Researcher: The target is a bacterial VapC family toxin from a type II toxin-antitoxin system.

Target sequence: MKPSKSVSSVLDASAILAYLGRESGFERVQAALRAGAAVSTVNLSEAMGKVVEAGFDPVQIASRLTALGLIPHDFTQADALTVAQLRLQTRSLGLALGDRACMALGRRLGLPVLTADRIWQRGSFGVRVVLIR

Starting nanobody binder, numbered sequentially: QVQLVESGGGLAKPGGSLRLSCVATGTVSGILSMGWYRQAPGKDRELVAEILGIDFINYADSVKGRFTISRDDAKNAVYLQMSDLKSEDTAVYYCNIARLSRRGGSISLRSYWGQGTRVTVSS

Backbone model:
Amino acid sequence: MKPSKSVSSVLDASAILAYLGRESGFERVQAALRAGAAVSTVNLSEAMGKVVEAGFDPVQIASRLTALGLIPHDFTQADALTVAQLRLQTRSLGLALGDRACMALGRRLGLPVLTADRIWQRGSFGVRVVLIR
Amino acid sequence: QVQLVESGGGLAKPGGSLRLSCVATGTVSGILSMGWYRQAPGKDRELVAEILGIDFINYADSVKGRFTISRDDAKNAVYLQMSDLKSEDTAVYYCNIARLSRRGGSISLRSYWGQGTRVTVSS
């Protein structure tokens, strides 16, 4: 049985893709992975969708991310209700279901969420938001 | 916009070597993957090699063991080291990148192509 890995932050899809694409700020995502980083399976699906579009095997890349410290968390009924509760707070900012899923996981785990999307700073969502760049 | 400039093509003898280079300029953030395709006269364009990150690499079967792809993110460049060249490697080689594009909260993937560099392998 493998020991549980501690988790210090939550990544959205944009942060994961910034790491894979080596965008400005990817070093902060790399550090988050080393410390243990959670991701909602919704956001994992979003990021791996772009991997598929680029012609690469999402299973292999997700496995590599897990080896680097990514820890997927299933999207729960409680998360679904939190996502619904966030709709009014996020609608005018154009934040999608996946963005709210990331915030819901951050709330549930009591952890900051990391994103590349500056729009997340324009509102208050009951979770600490950290920009990777 | 992204511009891709290929170089390093030319004439080689069978068994020889060439190194192709491709440098991306313009809006170069968000390059998810880089690769090389080739098109011989009268044939469809085909994948030669592609790389995501540092070590997720695909090669066409016809070039495995002979060609090596690598990328230099500081220069936004991708290279193709070609060794043990054969006449069937004769083609125009095109650099390709897949770049993430963000508009608001939406992420899309766009493909960009270079103009090509000719490789001719003949005795």

All structures and binding changes here are computed predictions, unconfirmed by measurement.

Should Ser33Glu + Ile54Gly in the binder be considered a gain-of-binding mutant?

Modeller: No, it is predicted to lose binding, so the starting design stays. Ser33 in CDR1 rests against target Phe56, whereas glutamate meets target Ala54 instead. In CDR2, replacing Ile54 with glycine removes the side chain lying against target Arg22. Binder Arg102 also loses its hydrogen bond to the backbone of target Ser14. Reduced packing may contribute, but neither mutation is isolated.

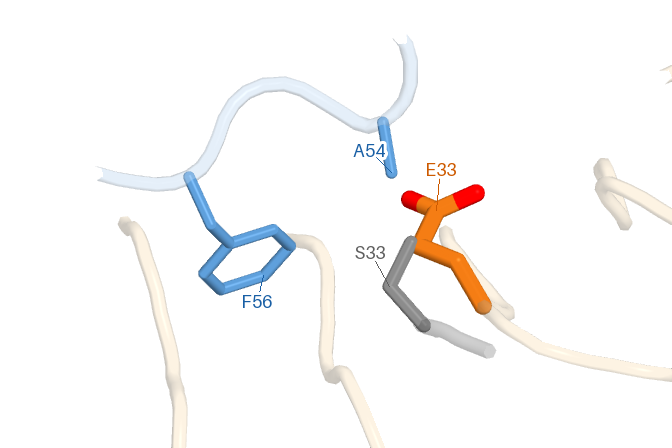
Ser33Glu near target Ala54 and Phe56, with the old side chain gray, the new one orange and target residues blue. These views use one predicted model apiece and draw its polar contacts as dashes; the text follows the consensus of the predictions, so the two can differ.

Researcher: Does Leu52Asn + Ile54Val improve binding to the target?

Modeller: No, predicted binding is far worse, and the mutant cannot be placed reliably. Leu52 in CDR2 sits against target Leu20, Phe56 and Ile61, a hydrophobic patch that probably suits polar asparagine poorly. Valine also shortens the side chain that meets target Arg22.

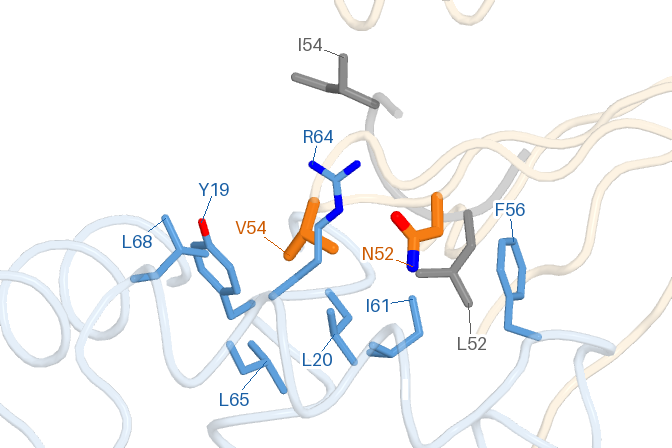
Leu52Asn + Ile54Val with target Tyr19, Leu20, Phe56 and Ile61.

Researcher: What is your best estimate: does Leu32His + Arg102Ser strengthen, weaken or preserve binding?

Modeller: It weakens it greatly, by this estimate, leaving no dependable binding geometry. Leu32 in CDR1 contacts target Leu20 and Lys50, and histidine is more polar. Arg102 in CDR3 forms a salt bridge with target Glu23 and a hydrogen bond to the Ser14 backbone, though it lies near the like-charged Arg133. Serine is probably too short to replace those bonds.

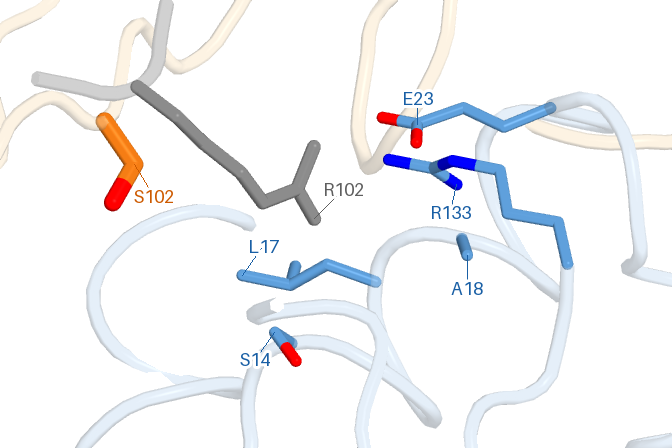
Arg102Ser overlaid on the earlier design's pose, with target Ser14, Glu23 and Arg133.

Researcher: Is Leu32Ile + Leu100Asp expected to increase affinity?

Modeller: No, a large decrease is expected, and the arrangement of the complex becomes uncertain. Leu100 in CDR3 lies against target Leu17 and Lys50. Aspartate might pair with the lysine, but would put a charge beside the leucine, which could be costly. Isoleucine keeps position 32 hydrophobic while changing its shape beside target Leu20.

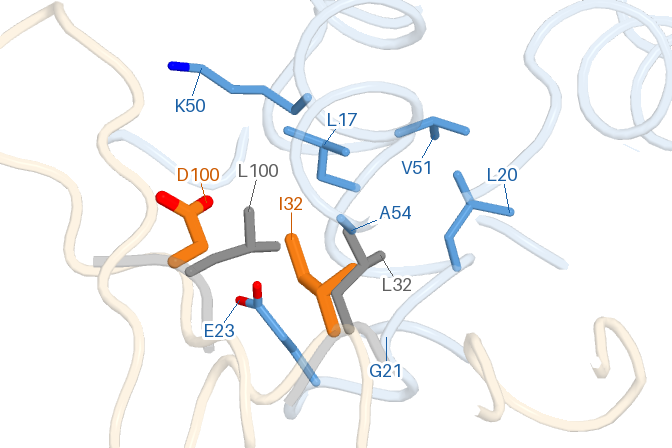
Leu32Ile + Leu100Asp with target Leu17, Leu20 and Lys50.

Researcher: Estimate whether Leu52Arg + Asn58Ala improves, impairs or maintains binding.

Modeller: It likely impairs it severely, with no credible placement predicted. Asn58 in CDR2 only grazes target Gly55 and Phe56. The more obvious suspect is arginine, which brings a long, charged side chain to the hydrophobic patch that Leu52 covers.

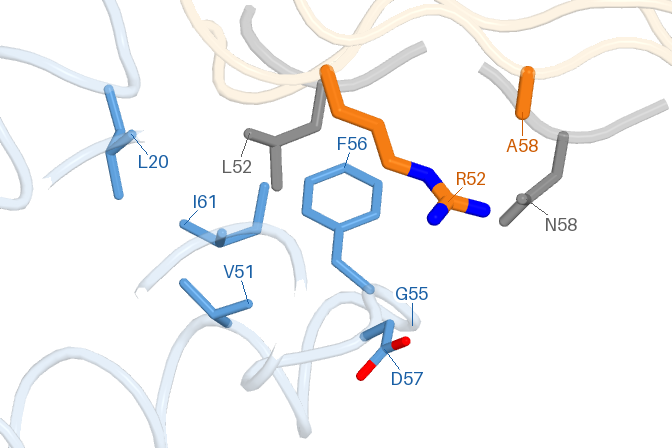
Leu52Arg + Asn58Ala with target Leu20, Gly55, Phe56 and Ile61.

Researcher: Would you expect Ile51Phe + Phe56Tyr, both in the binder's CDR2, to destabilise the complex?

Modeller: No, the complex is predicted to be stabilised, and this becomes the best design so far. Tyr56 keeps the ring's contacts with target Phe56, Ile61 and Arg64, and adds a hydrogen bond to Gln60, as its hydroxyl allows. Position 51 only brushes target Phe56 before and after.

Elsewhere, the backbones of binder Gly30 and Ile31 gain hydrogen bonds to target Glu23, and binder Leu32 reaches target Leu17. Binder Asp55 loses its salt bridge to target Arg64, and binder Arg102 its bonds to target Ser14 and Glu23. With so much shifting, the tyrosine cannot take sole credit.

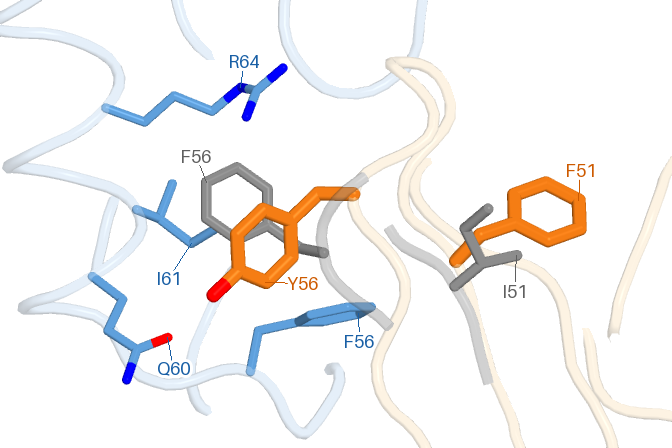
Ile51Phe + Phe56Tyr with target Phe56, Gln60, Ile61 and Arg64.

Researcher: Starting from that design, should Ile31Phe + Gly53Leu count as a gain-of-binding mutant?

Modeller: No, it is predicted to lose much of its binding, and its position on the target is unresolved. Both original residues bond through their backbones, Ile31 in CDR1 to target Glu23 and Gly53 in CDR2 to the backbone of target Leu20. Glycine permits a close approach that leucine may obstruct, and the bulkier phenylalanine could disturb CDR1.

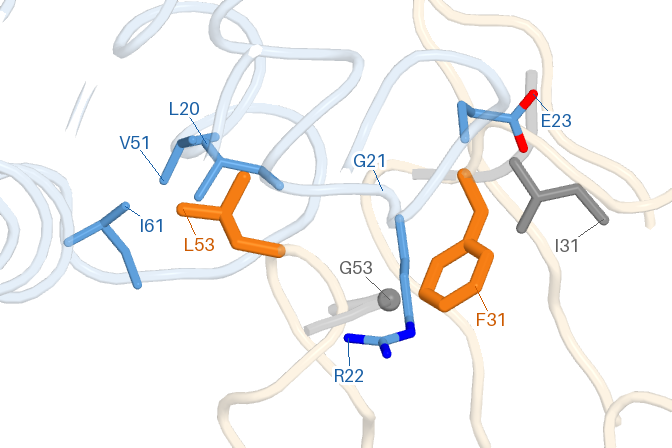
Ile31Phe + Gly53Leu overlaid on the earlier design's pose, with target Leu20, Gly21 and Glu23.

Researcher: Does Ser29Asn + Ser33Tyr improve binding?

Modeller: No, it makes predicted binding much worse, with no trustworthy fit. Ser29 in CDR1 is only in glancing contact with target Glu23. Ser33 already meets target Phe56, so there may be no room for a tyrosine ring. The earlier glutamate mutant also enlarged this position, though neither changed it alone.

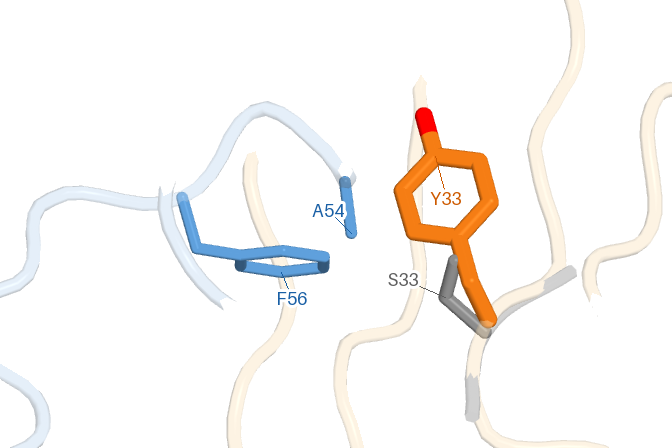
Ser33Tyr overlaid on the earlier design's pose, with target Ala54 and Phe56.

Researcher: By your best estimate, does Gly30Arg + Asn58Tyr strengthen, weaken or preserve binding?

Modeller: It weakens it sharply, by this estimate, and no convincing complex emerges. Gly30 bonds to target Glu23 through its backbone, and arginine, despite its complementary charge, may alter that loop shape. Asn58 now hydrogen-bonds to the backbone of target Gly55 and touches target Phe56. The larger tyrosine is unlikely to preserve that bond.

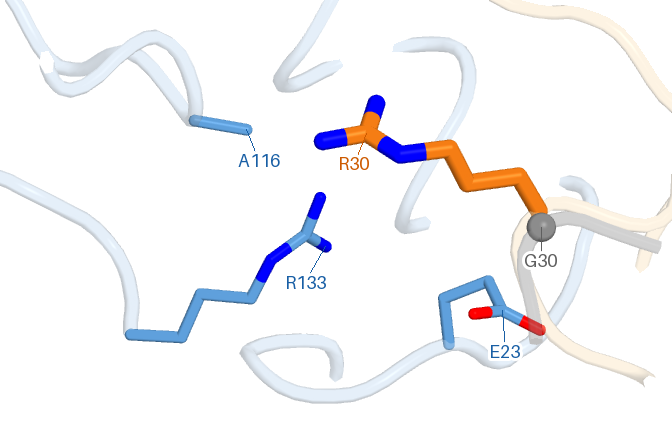
Gly30Arg overlaid on the earlier design's pose, with target Glu23, Ala116 and Arg133.

Researcher: Is Tyr56Val + Ile107Gln expected to increase affinity?

Modeller: No, little change is expected, so the best design so far stands. Valine still contacts target Phe56, Ile61 and Arg64, without the hydrogen bond to Gln60. In CDR3, Ile107 lies against target Ala13, Ser14, Leu17 and Lys50. Glutamine retains only the Leu17 contact and the backbone hydrogen bond to Lys50. Binder Ser33 also loses touch with target Phe56. The contacts do not explain why these losses cost so little.

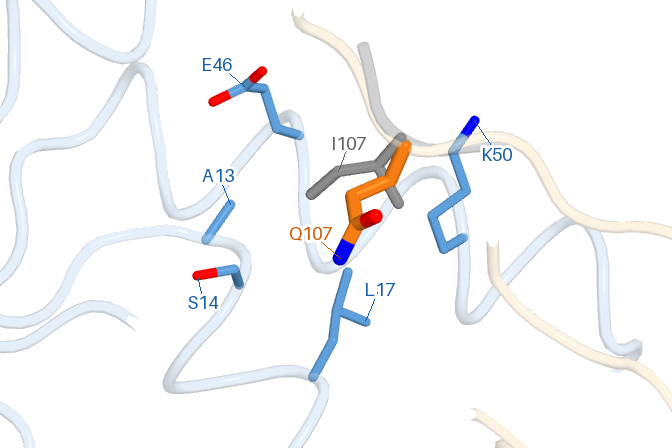
Ile107Gln with target Ala13, Ser14, Leu17 and Lys50.

Researcher: Estimate whether Ile31His + Gly105Thr improves, impairs or maintains binding.

Modeller: It likely impairs it greatly, as the prediction no longer settles on a reliable orientation. Histidine could in principle keep Ile31's backbone bond to target Glu23, and Gly105 in CDR3 only skims target Gly94, Ala96 and Asp99. These contacts explain little, although threonine may restrict a turn that glycine allows.

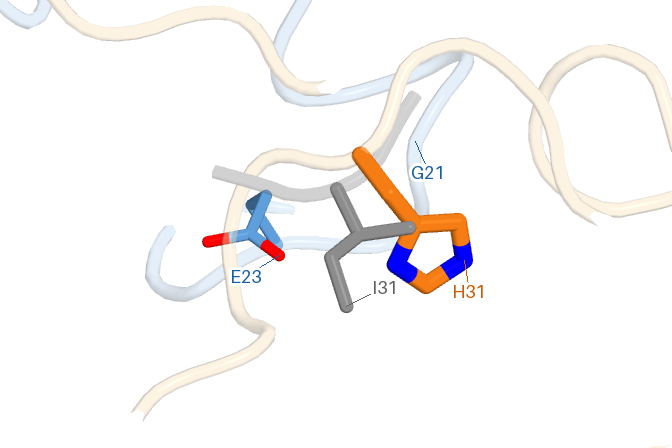
Ile31His overlaid on the earlier design's pose, with target Gly21 and Glu23.

Researcher: Would you expect Ile54Val + Ile107Ala to destabilise the complex?

Modeller: Yes, it is likely to be strongly destabilised, and its geometry is doubtful. Ile54 now nestles against target Tyr19 and Leu20, with a hydrogen bond between its backbone and Leu20's. Both mutations remove hydrophobic surface. Alanine may be too short to reach target Leu17, which glutamine still did, but the valine could equally be responsible.

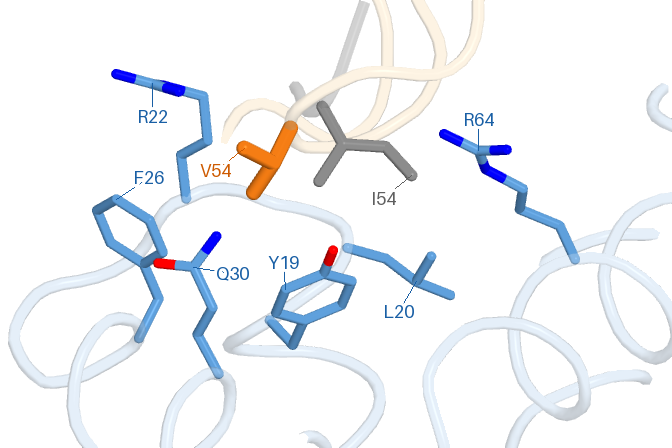
Ile54Val with target Tyr19, Leu20, Arg22 and Phe26.

Researcher: Should Gly53Asp + Leu100Met be considered a gain-of-binding mutant?

Modeller: No, a large loss is predicted, with no well-defined binding mode. Aspartate adds bulk and charge where Gly53 bonds to the backbone of target Leu20, so it may crowd that spot as leucine might. Methionine keeps position 100 hydrophobic beside target Leu17 and Lys50 and looks milder, though its effect cannot be separated.

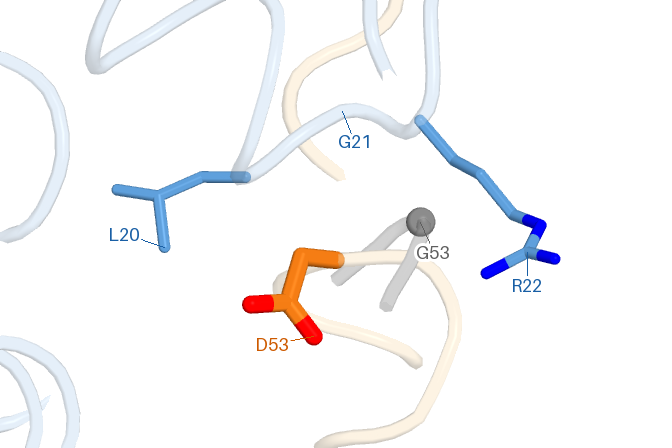
Gly53Asp overlaid on the earlier design's pose, with target Leu20, Gly21 and Arg22.

Researcher: Does Leu52Tyr + Ile54Val improve binding?

Modeller: No, modelled binding is far worse, and the mutant has no dependable placement. Leu52 fits against target Phe56 and Ile61, where tyrosine may be too large, while valine offers less surface to target Tyr19 and Leu20. Every mutant containing Ile54Val fares badly, but each carries a second mutation, and the one with glycine there suffered less.

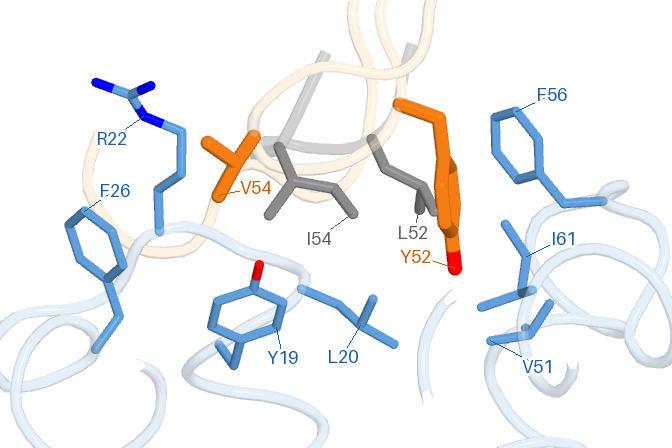
Leu52Tyr + Ile54Val with target Tyr19, Leu20, Phe56 and Ile61.

Researcher: What is your best estimate for Glu50Gln + Arg102Tyr: does it strengthen, weaken or preserve binding?

Modeller: It strengthens it, by this estimate, and becomes the best design so far. Gln50 in CDR2 keeps glutamate's contact with target Phe56 and adds a hydrogen bond to the backbone of target Ala54. Its neutral amide can donate a hydrogen bond, which a carboxylate cannot.

Arg102 had shifted to salt bridges with target Asp99 and Asp117. Tyrosine gives those up, lies against target Ser14 and hydrogen-bonds to Glu23, perhaps also avoiding repulsion from target Arg133. Binder Gly30 and Ile31 lose their bonds to target Glu23, as does binder Asn58 to target Gly55. Either mutation, or both, may account for the gain.

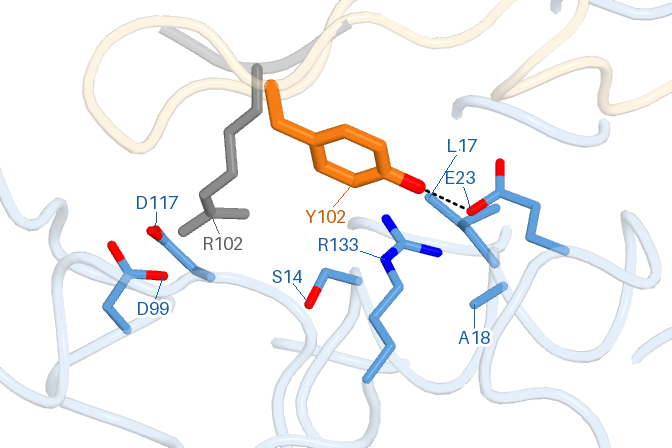
Arg102Tyr with target Ser14, Glu23, Asp99, Asp117 and Arg133.

Researcher: Which design is best overall?

Modeller: That one, carrying Glu50Gln + Ile51Phe + Phe56Tyr + Arg102Tyr. It is predicted to bind far better than the starting nanobody, with a confidently modelled interface.

Final sequence: QVQLVESGGGLAKPGGSLRLSCVATGTVSGILSMGWYRQAPGKDRELVAQFLGIDYINYADSVKGRFTISRDDAKNAVYLQMSDLKSEDTAVYYCNIARLSYRGGSISLRSYWGQGTRVTVSS

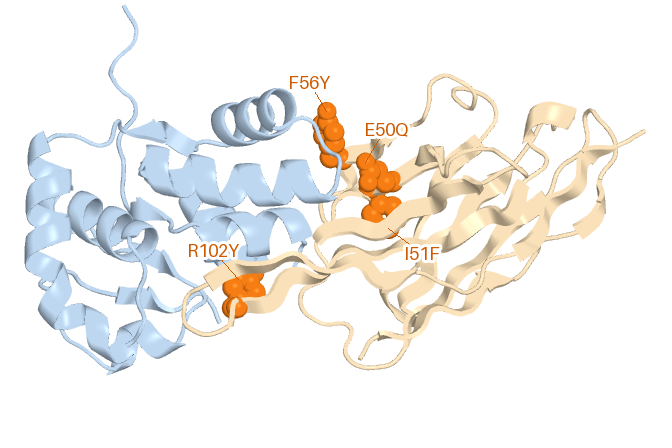
The final complex, with the target pale blue, the binder pale orange and side chains that differ from the start as orange spheres.

Researcher: What does this target want from a binder?

Modeller: The predictions favor hydrophobic coverage of two areas. In the first, binder Leu52 and Tyr56 meet target Phe56 and Ile61, with binder Ser33, Gln50 and Asn58 also around target Phe56. Valine appears tolerable at binder position 56. In the second, binder Leu100, Ile107 and Leu109 cover the surface formed by target Leu17, Lys50 and Ala54.

Binder Gly53 and Ile54 hold target Leu20 through backbone hydrogen bonds, with Ile54 also contacting target Tyr19 and Phe26, and binder Leu32 contacting Leu20. Neutral hydrogen-bond donors appear to suit binder positions 50 and 102, reaching the target's Ala54 backbone and Glu23 respectively.

The predictions disfavor mutants that enlarge Gly53 or Ser33, shorten Ile54, put polar or bulky residues at 52, or place a charge at 100. Because the mutations all came in pairs, these single-position preferences remain inferences.